The target is the crossover junction endodeoxyribonuclease RuvC from Prevotella, or possibly one domain of it: MKVLGIDPGKGGGLAVIDSESHEVIDVTAMPETLADISDFVERHKDAQCAYIEIVHSMPKQGVSSTFTFGQFYGYVQMAVACHKIRCIDVLPSKWQTALSVKSKKDESYTQHKTRLKGKAQQLFPKTKVTLKNADALLIAEYGRMKENGSL

The starting binder is a nanobody, numbered sequentially along its chain: QVQLVESGGGLVQAGDSLRLSCAASGRTSGIVVSAWFRQAPGKEREFVAAILWPGGITYYADSVRGRFTISKDNAKNTVNLRMNSLKSEDTAIYYCAALVIEIDSDGGFYHFKWYWGQGTQVTVSS

This is the structural model for those sequences.
């Protein structure tokens, strides 16, 4: 069973893991164009499900950039939907709690991102994990655990 | 909040064309995606077509690409689906949907919510 993990936004990524072998089938930093995102999803249209992180905009983010992000977010959901892939929304807190990687009280944003990368690298030692693709891999791992009943 | 009302459904023959319209009202300035979905009896709801606001980029399910055209009319806040070369397998209830940016009641965060219309029946005979 293939599980697709989606960390939306230009700083995020796309990941596909095999739930049985626990191997990474494909992973990328979020492509710059909508066509490349669509091509990635199409190459994995046999995926059983997709887990996409629910995204909240911060109050200081401009209205224009929030609207542009919303278009991007909606397009990613439609690229998944057009192949009849079951798509499940997941809160950041939920997948981070399940993987024991929630931020700590004194932890900076950069320190937390590094720890997320480290966790993803530990789970997938044969994959080149980056700061950009780490969250997508962890979201896919959360999806694997949910689909296998391990949570 | 946004309200969506579909129109233009009906009974047609295979090979015919039909045009569906979706009128949006309420707080429509937050719409980022408009889409059409359909549900045939005994089947799951499936994606048909989408259009982005305001740029107009479109996306289609493989089953309708080349036959259906999604478009928008900014002045009327409507989204249209022109369906050409209809087949019996296009028989379904067609739903308009919109993805909308909303601000939480405290004004601190934005979130994204899908709104759905009531649906309009399209039946394609023989």
């Amino acid at each position: 069973m293939k599980v697709l993990g989606i960390d939306p936004g230009k700083g995020g990524g796309l990941a596909v893991i095999d739930s049985e072998s626990h191997e990474v089938i494909d992973v990328t930093a979020m492509p710059e164009t909508l066509a490349d995102i669509s091509d990635f999803v199409e190459r994995h249209k046999d995926a059983q499900c997709a887990y996409i992180e629910i995204v909240h905009s911060m109050p200081k983010q401009g209205v224009s950039s929030t609207f542009t992000f919303g278009q991007f977010y909606g397009y990613v959901q439609m690229a998944v939907a057009c192949h009849k892939i079951r798509c499940i929304d997941v809160l950041p807190s939920k997948w981070q709690t399940a993987l024991s990687v929630k931020s700590k009280k004194d932890e900076s944003y950069t320190q937390h991102k590094t720890r997320l990368k480290g966790k993803a690298q530990q789970l997938f030692p044969k994959t080149k994990v980056t700061l950009k693709n780490a969250d997508a891999l962890l979201i896919a791992e959360y999806g694997r655990m949910k689909e296998n009943g391990s949570l | 909040q946004v309200q969506l009302v579909e129109s233009g459904g009906g009974l047609v023959q295979a090979g015919d064309s039909l045009r569906l319209s979706c009128a949006a009202s309420g707080r429509t300035s937050g719409i980022v995606v408009s889409a059409w979905f359909r549900q045939a009896p005994g089947k799951e709801r499936e994606f048909v077509a989408a259009i982005l606001w305001p740029g107009g980029i479109t996306y289609y399910a493989d089953s309708v690409r080349g036959r259906f055209t999604i478009s928008k009319d900014n002045a009327k806040n409507t989204v249209n689906l022109r369906m050409n070369s209809l087949k019996s397998e296009d028989t379904a209830i067609y739903y308009c949907a919109a993805l909308v940016i909303e601000i939480d009641s405290d004004g601190g965060f934005y979130h994204f919510k899908w709104y759905w219309g009531q649906g309009t029946q399209v039946t394609v005979s023989s």

All structures and binding outcomes here come from computer predictions, not measurements.

## Mutant 1: G108E

The first swap, G108E, falls in the binder's CDR3 loop, where the glycine only grazes the target's M58 and P59. Predicted affinity is essentially unchanged, so the starting design remains the current lead.

E108 forms a backbone-to-backbone hydrogen bond with target K60. That bond does not use the glutamate side chain, which may be why the added charge brings little.

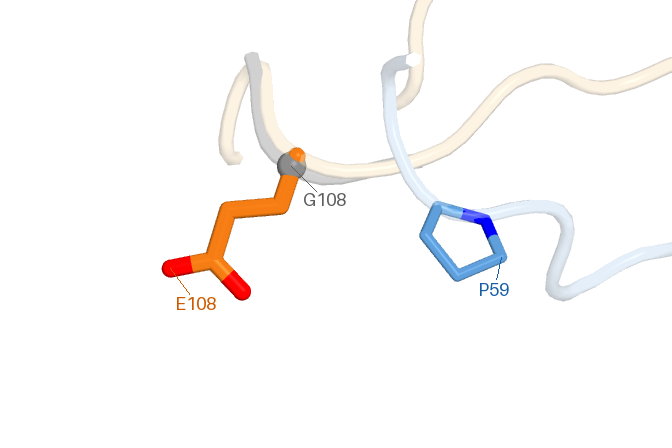
G108E near target P59, with the old side chain in gray, the new one in orange and target residues in blue. In every panel, a dashed line is a polar contact in that particular model; the description keeps to bonds found in a majority of the models.

## Mutant 2: F109I

Next door, F109I replaces a ring that lies against the target's strand at S57, M58 and P59. This mutant is expected to be a much weaker binder and is dropped.

No reliable bound structure emerges. Isoleucine is still hydrophobic, but its shorter, branched shape probably cannot cover the strand as a flat ring does.

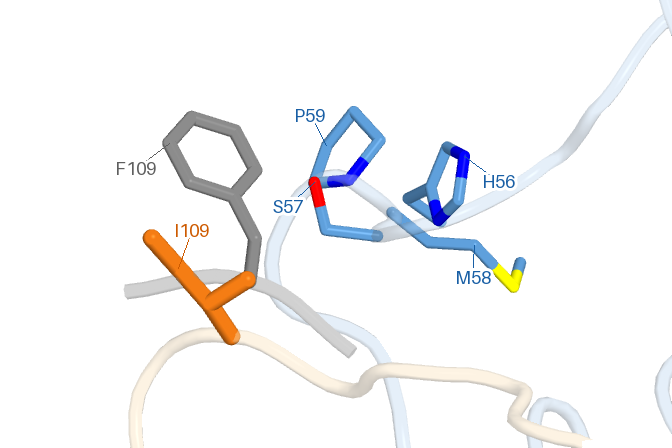
F109I beside target H56, S57, M58 and P59.

## Mutant 3: Y110F and F112P

Two CDR3 swaps come together, Y110F and F112P. The tyrosine rests on target T66, and the phenylalanine on F69, G70 and Y73 of the same helix. Predicted affinity falls sharply, and neither swap is kept.

The model cannot place this binder with confidence. Proline is the likelier culprit, since it removes a ring and constrains the backbone while Y110F only removes a hydroxyl, but the pair does not separate their effects.

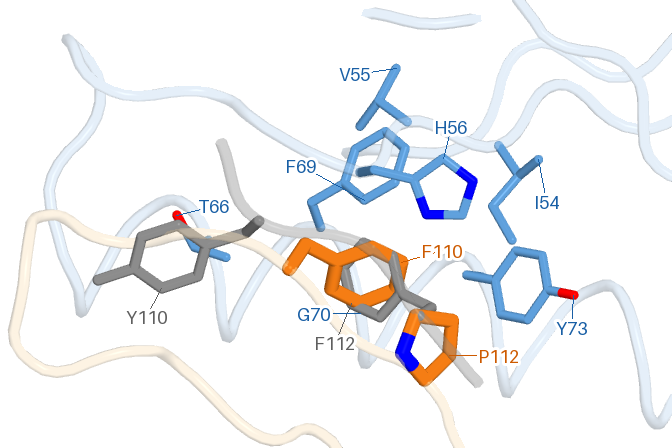
Y110F and F112P with target residues including T66, F69, G70 and Y73.

## Mutant 4: F112H

F112H changes only the binder's ring over target F69, G70 and Y73. The result is a far poorer predicted binder, and the current lead stands.

Again the binding position is uncertain. Histidine is aromatic but smaller and more polar, which likely suits this hydrophobic patch badly.

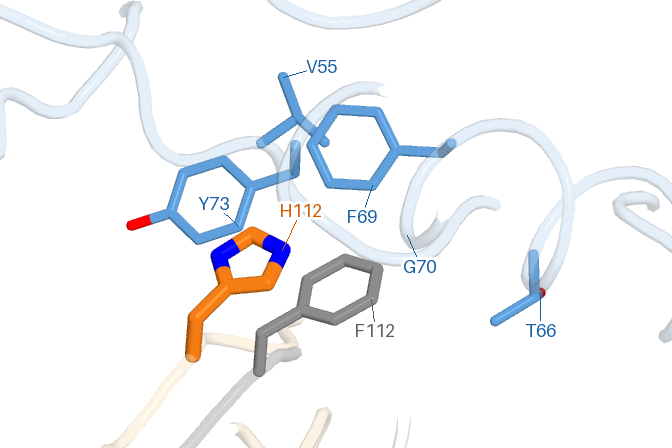
F112H near target V55, T66, F69, G70 and Y73.

## Mutant 5: P54N

In CDR2, P54N replaces a proline that sits against the target's helical F67. Predicted affinity rises, and this mutant becomes the current lead.

N54 keeps the F67 contact and adds a backbone hydrogen bond to target Q71, while the binder's W53 also settles against F67. Proline has no backbone NH and restricts a loop's shape, so replacing it plausibly lets CDR2 fit the helix better.

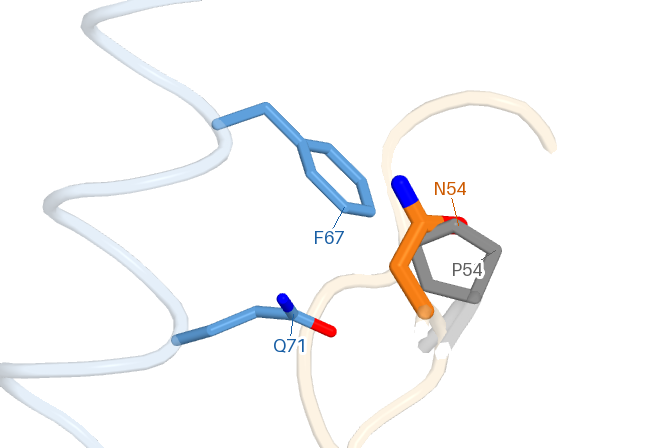
P54N beside target F67 and Q71.

## Mutant 6: L52F

Also in CDR2, L52F enlarges a side chain that now touches target Q71 and Y75. The mutant is expected to be a stronger binder and takes over as the current lead, carrying P54N with it.

F52 reaches target L34, G74, Y75 and M78. Because G74 has no side chain, it probably leaves a hollow that the ring fills better than leucine does. Elsewhere, the binder's I57, Y59 and L99 pick up target Y75, L34 and Y73 respectively, while its V32 and W53 leave F67 and its F37 leaves M78.

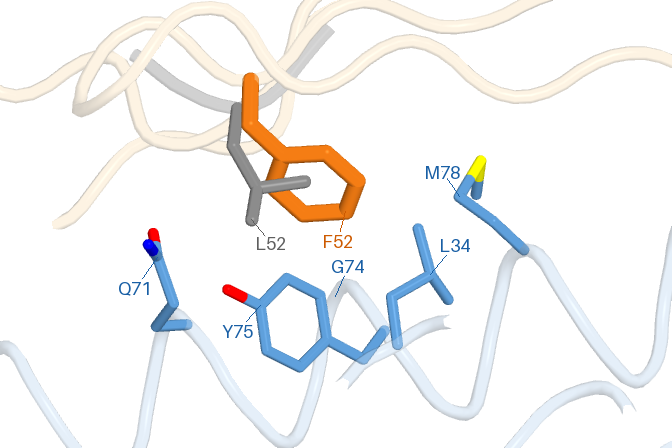
L52F among target L34, Q71, G74, Y75 and M78.

## Mutant 7: L99Y

L99Y puts a ring at the start of CDR3, where the leucine leans on target Y73. Predicted affinity drops steeply, so the leucine stays.

Y99 touches both Y73 and G74, while the binder's Y59 loses its hydrogen bond to target S38. The contacts alone do not explain so large a drop, though a bulky, polar-tipped ring may nudge the binder out of place.

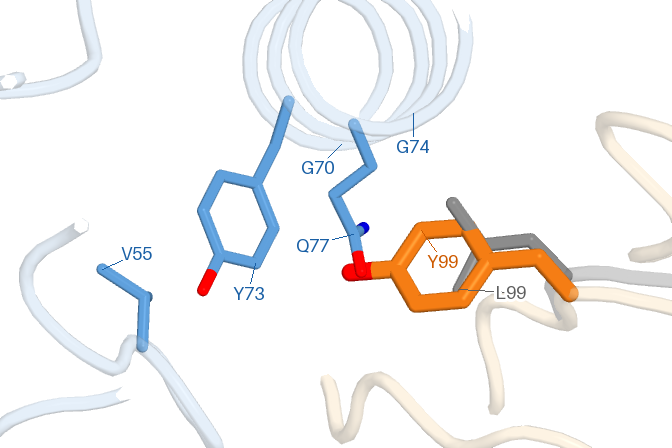
L99Y near target V55, G70, Y73, G74 and Q77.

## Mutant 8: A50Y

The swap A50Y alters a small CDR2 residue that meets the target's M78. This is a much poorer predicted binder, and it is set aside.

The prediction yields no dependable complex. With the binder's F47, F52 and Y59 already gathered around M78, there is probably no room for another ring.

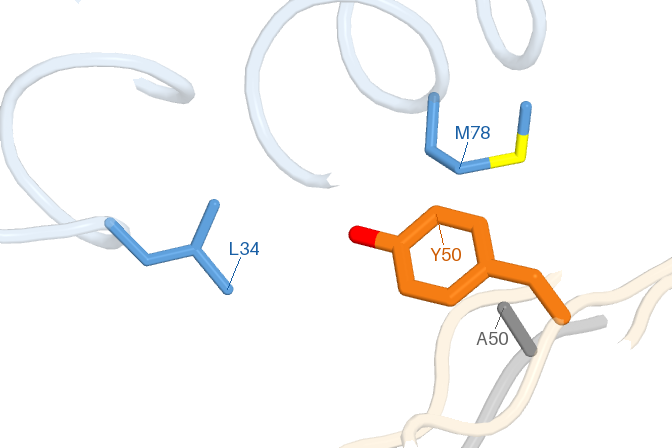
A50Y beside target L34 and M78.

## Mutant 9: F112H

F112H returns, this time in a binder carrying P54N and L52F, where F112 touches target M58, F69 and G70. Predicted affinity falls a long way, and the phenylalanine is retained.

As before, no trustworthy bound arrangement appears. The CDR2 gains evidently cannot make up for a polar ring at this hydrophobic site.

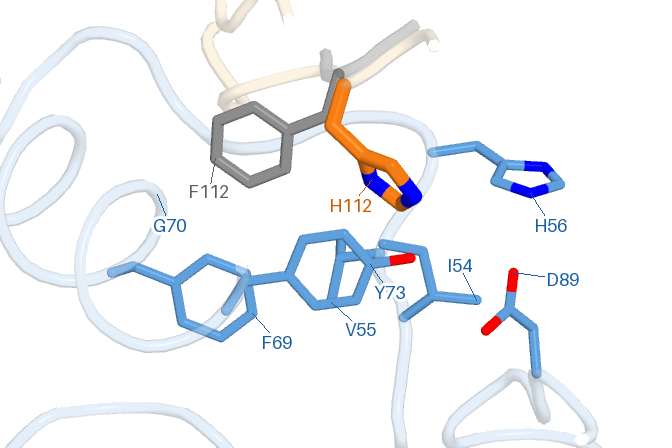
F112H, laid onto the earlier design's pose, with target residues including V55, F69, G70 and Y73.

## Mutant 10: F52G

F52G removes the CDR2 side chain that spans target L34, G74, Y75 and M78. The mutant is expected to be a far weaker binder and goes no further.

G52 merely brushes target Q71 and Y75, and the binder's Y59 loses L34. Phenylalanine now outperforms both leucine and glycine here, which suggests that this space rewards being filled.

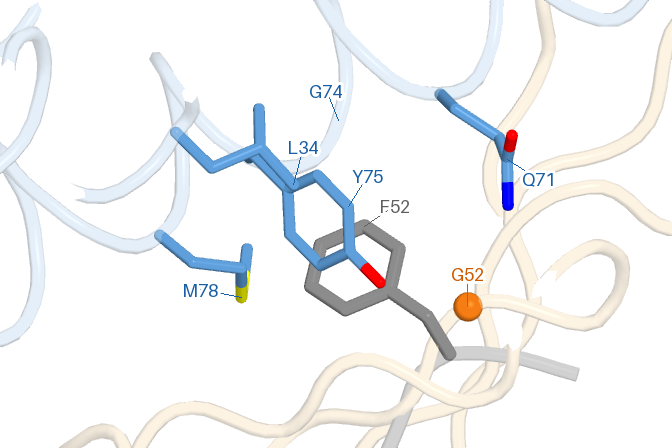
F52G among target L34, Q71, G74, Y75 and M78.

## Mutant 11: A35V and F109E

This mutant pairs A35V in CDR1 with F109E in CDR3. The alanine hardly reaches target M78, while the phenylalanine covers S57, M58 and P59. Together the swaps give a much poorer predicted binder, and both are discarded.

V35 now presses on M78. E109 contacts and hydrogen bonds to S57 but gives up M58 and P59, and the binder's Y59 loses target L34 and S38. Losing the ring is a plausible cause, as with F109I, though crowding by the valine cannot be excluded.

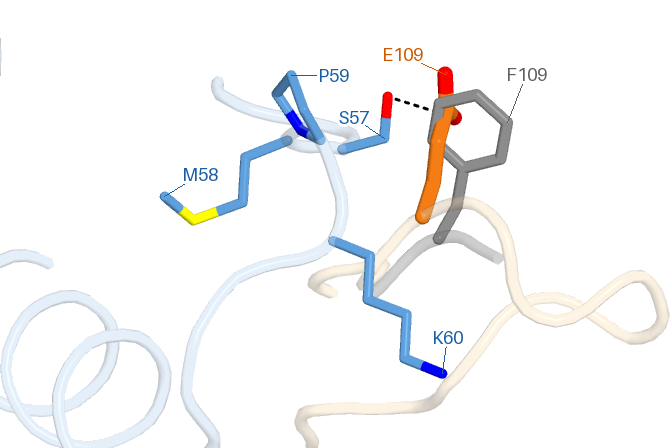
F109E beside target S57, M58, P59 and K60.

## Mutant 12: A50I

A50I tries an aliphatic replacement for the CDR2 alanine against target M78. Predicted affinity falls heavily, leaving the current lead in place.

I50 still touches M78, but the binder's F52 is drawn off G74 and M78 toward Q71, and its F47 loses target A81. As with tyrosine, extra bulk here seems to get in the way of neighboring rings.

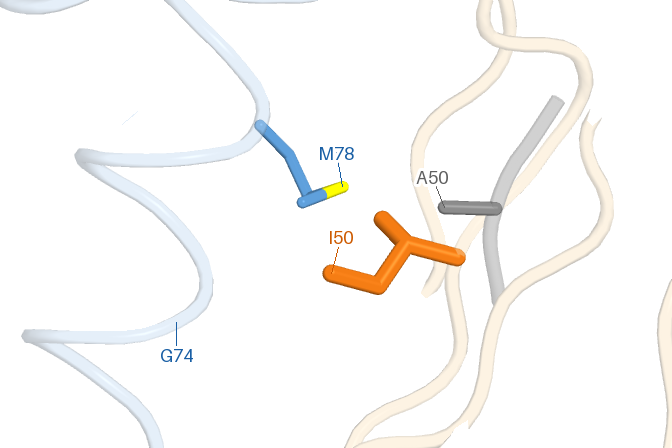
A50I beside target G74 and M78.

## Mutant 13: L99Q

L99Q offers a polar side chain of similar size in place of the binder's leucine on target Y73. It is expected to be a weaker binder and is not kept.

Q99 trades the Y73 contact for a hydrogen bond to target Q77, and the binder's I57 loses Y75. The new bond apparently does not repay the lost hydrophobic packing.

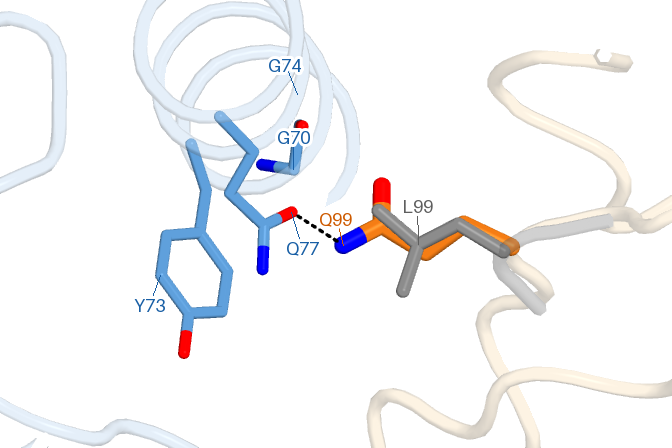
L99Q near target G70, Y73, G74 and Q77.

## Mutant 14: L99G

With L99G, the binder's side chain on target Y73 is removed altogether. Predicted affinity plunges, and the swap is rejected.

G99 makes no lasting contact, and CDR3 shifts: its I101 moves from target F67 to G70, and its F112 leaves M58 and F69 while gaining G74. Taken with the tyrosine and glutamine results, this suggests that a medium-sized hydrophobic residue at 99 helps hold the loop in position.

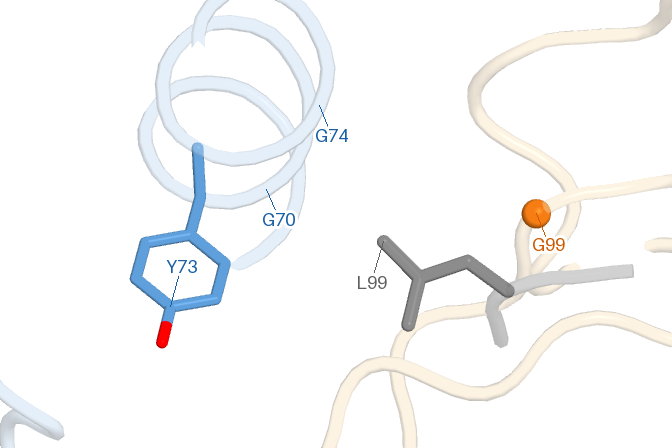
L99G near target G70, Y73 and G74.

## Mutant 15: S34T and G55D

S34T in CDR1 and G55D in CDR2 change two binder residues that have no consistent contact with the target. This is a better predicted binder, and it becomes the current lead with both swaps.

T34 still makes no steady contact, while D55 hydrogen bonds to target Q71, whose amide is a natural partner for a carboxylate. The binder's W114 also packs against and hydrogen bonds to Q77, and its F112 gains target V55, though its I57 loses Y75. The aspartate offers the more direct explanation, but neither swap is tested alone.

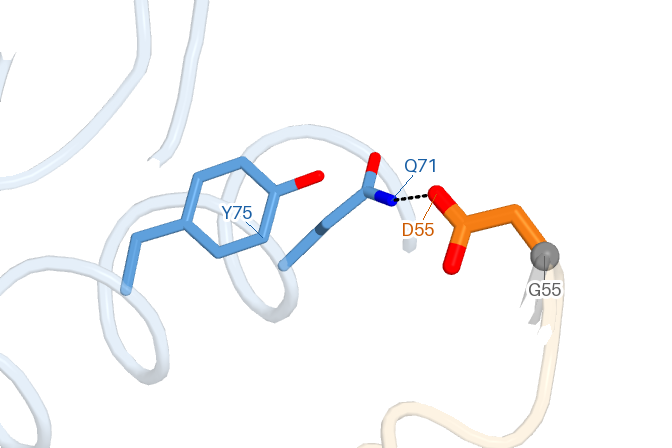
G55D beside target Q71 and Y75.

## Mutant 16: W114R

In CDR3, W114R replaces a tryptophan that lies against target Q77 and M78 and hydrogen bonds to Q77. The mutant is expected to be a much weaker binder, so the tryptophan stays.

R114 keeps a hydrogen bond to Q77 and adds a salt bridge to target D89, but the packing is gone. The binder's F52 also loses target L34, and its D55 loses Q71. A charge pair seems a poor substitute for a broad ring on this helix.

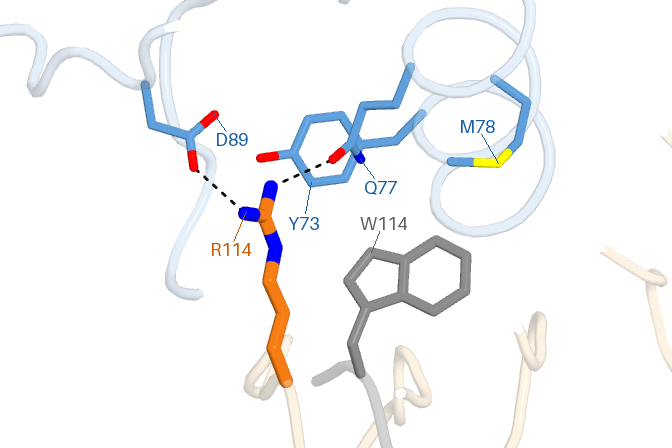
W114R near target Y73, Q77, M78 and D89.

## The resulting design

The best design overall is mutant 15, which carries S34T, L52F, P54N and G55D. Its interface is modelled with confidence, and it is a far better predicted binder than the starting nanobody.

Its sequence is: QVQLVESGGGLVQAGDSLRLSCAASGRTSGIVVTAWFRQAPGKEREFVAAIFWNDGITYYADSVRGRFTISKDNAKNTVNLRMNSLKSEDTAIYYCAALVIEIDSDGGFYHFKWYWGQGTQVTVSS

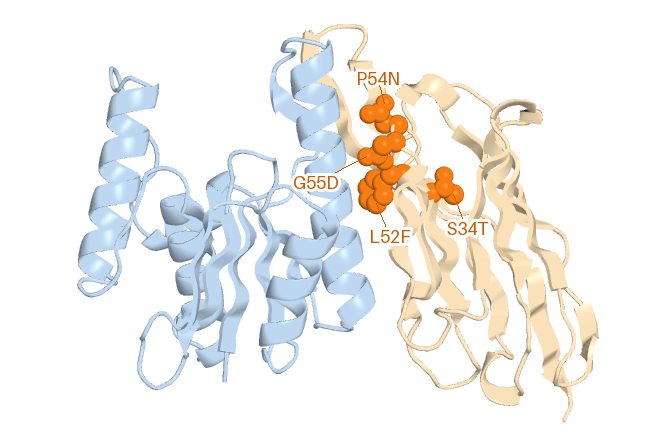
The final complex, with the target in pale blue, the binder in pale orange and side chains that differ from the start as orange spheres.

## What this target wants

The predictions favor hydrophobic coverage of the target's helical face from T66 to C82, plus a grip on the neighboring strand. On the binder, that means phenylalanine at 52 over target G74, Y75 and M78, leucine at 99 against Y73, and tryptophan at 114 on Q77 and M78. Phenylalanine is also favored at 109, along target S57 to P59, and at 112, against F69, G70 and Y73. The binder's F47 and Y59 complete the packing around M78, and its E46 pairs with target K84, though none of these three is varied.

Polar changes fare best in CDR2 near target Q71: asparagine in place of proline at binder position 54, and possibly aspartate at 55. Position 108 tolerates either glycine or glutamate.

The predictions argue against enlarging the binder's A50, against making L99 bulkier, smaller or polar, and against giving up the rings at 52, 109, 112 or 114. Wherever a mutant exchanges hydrophobic packing for a hydrogen bond or salt bridge, predicted affinity falls.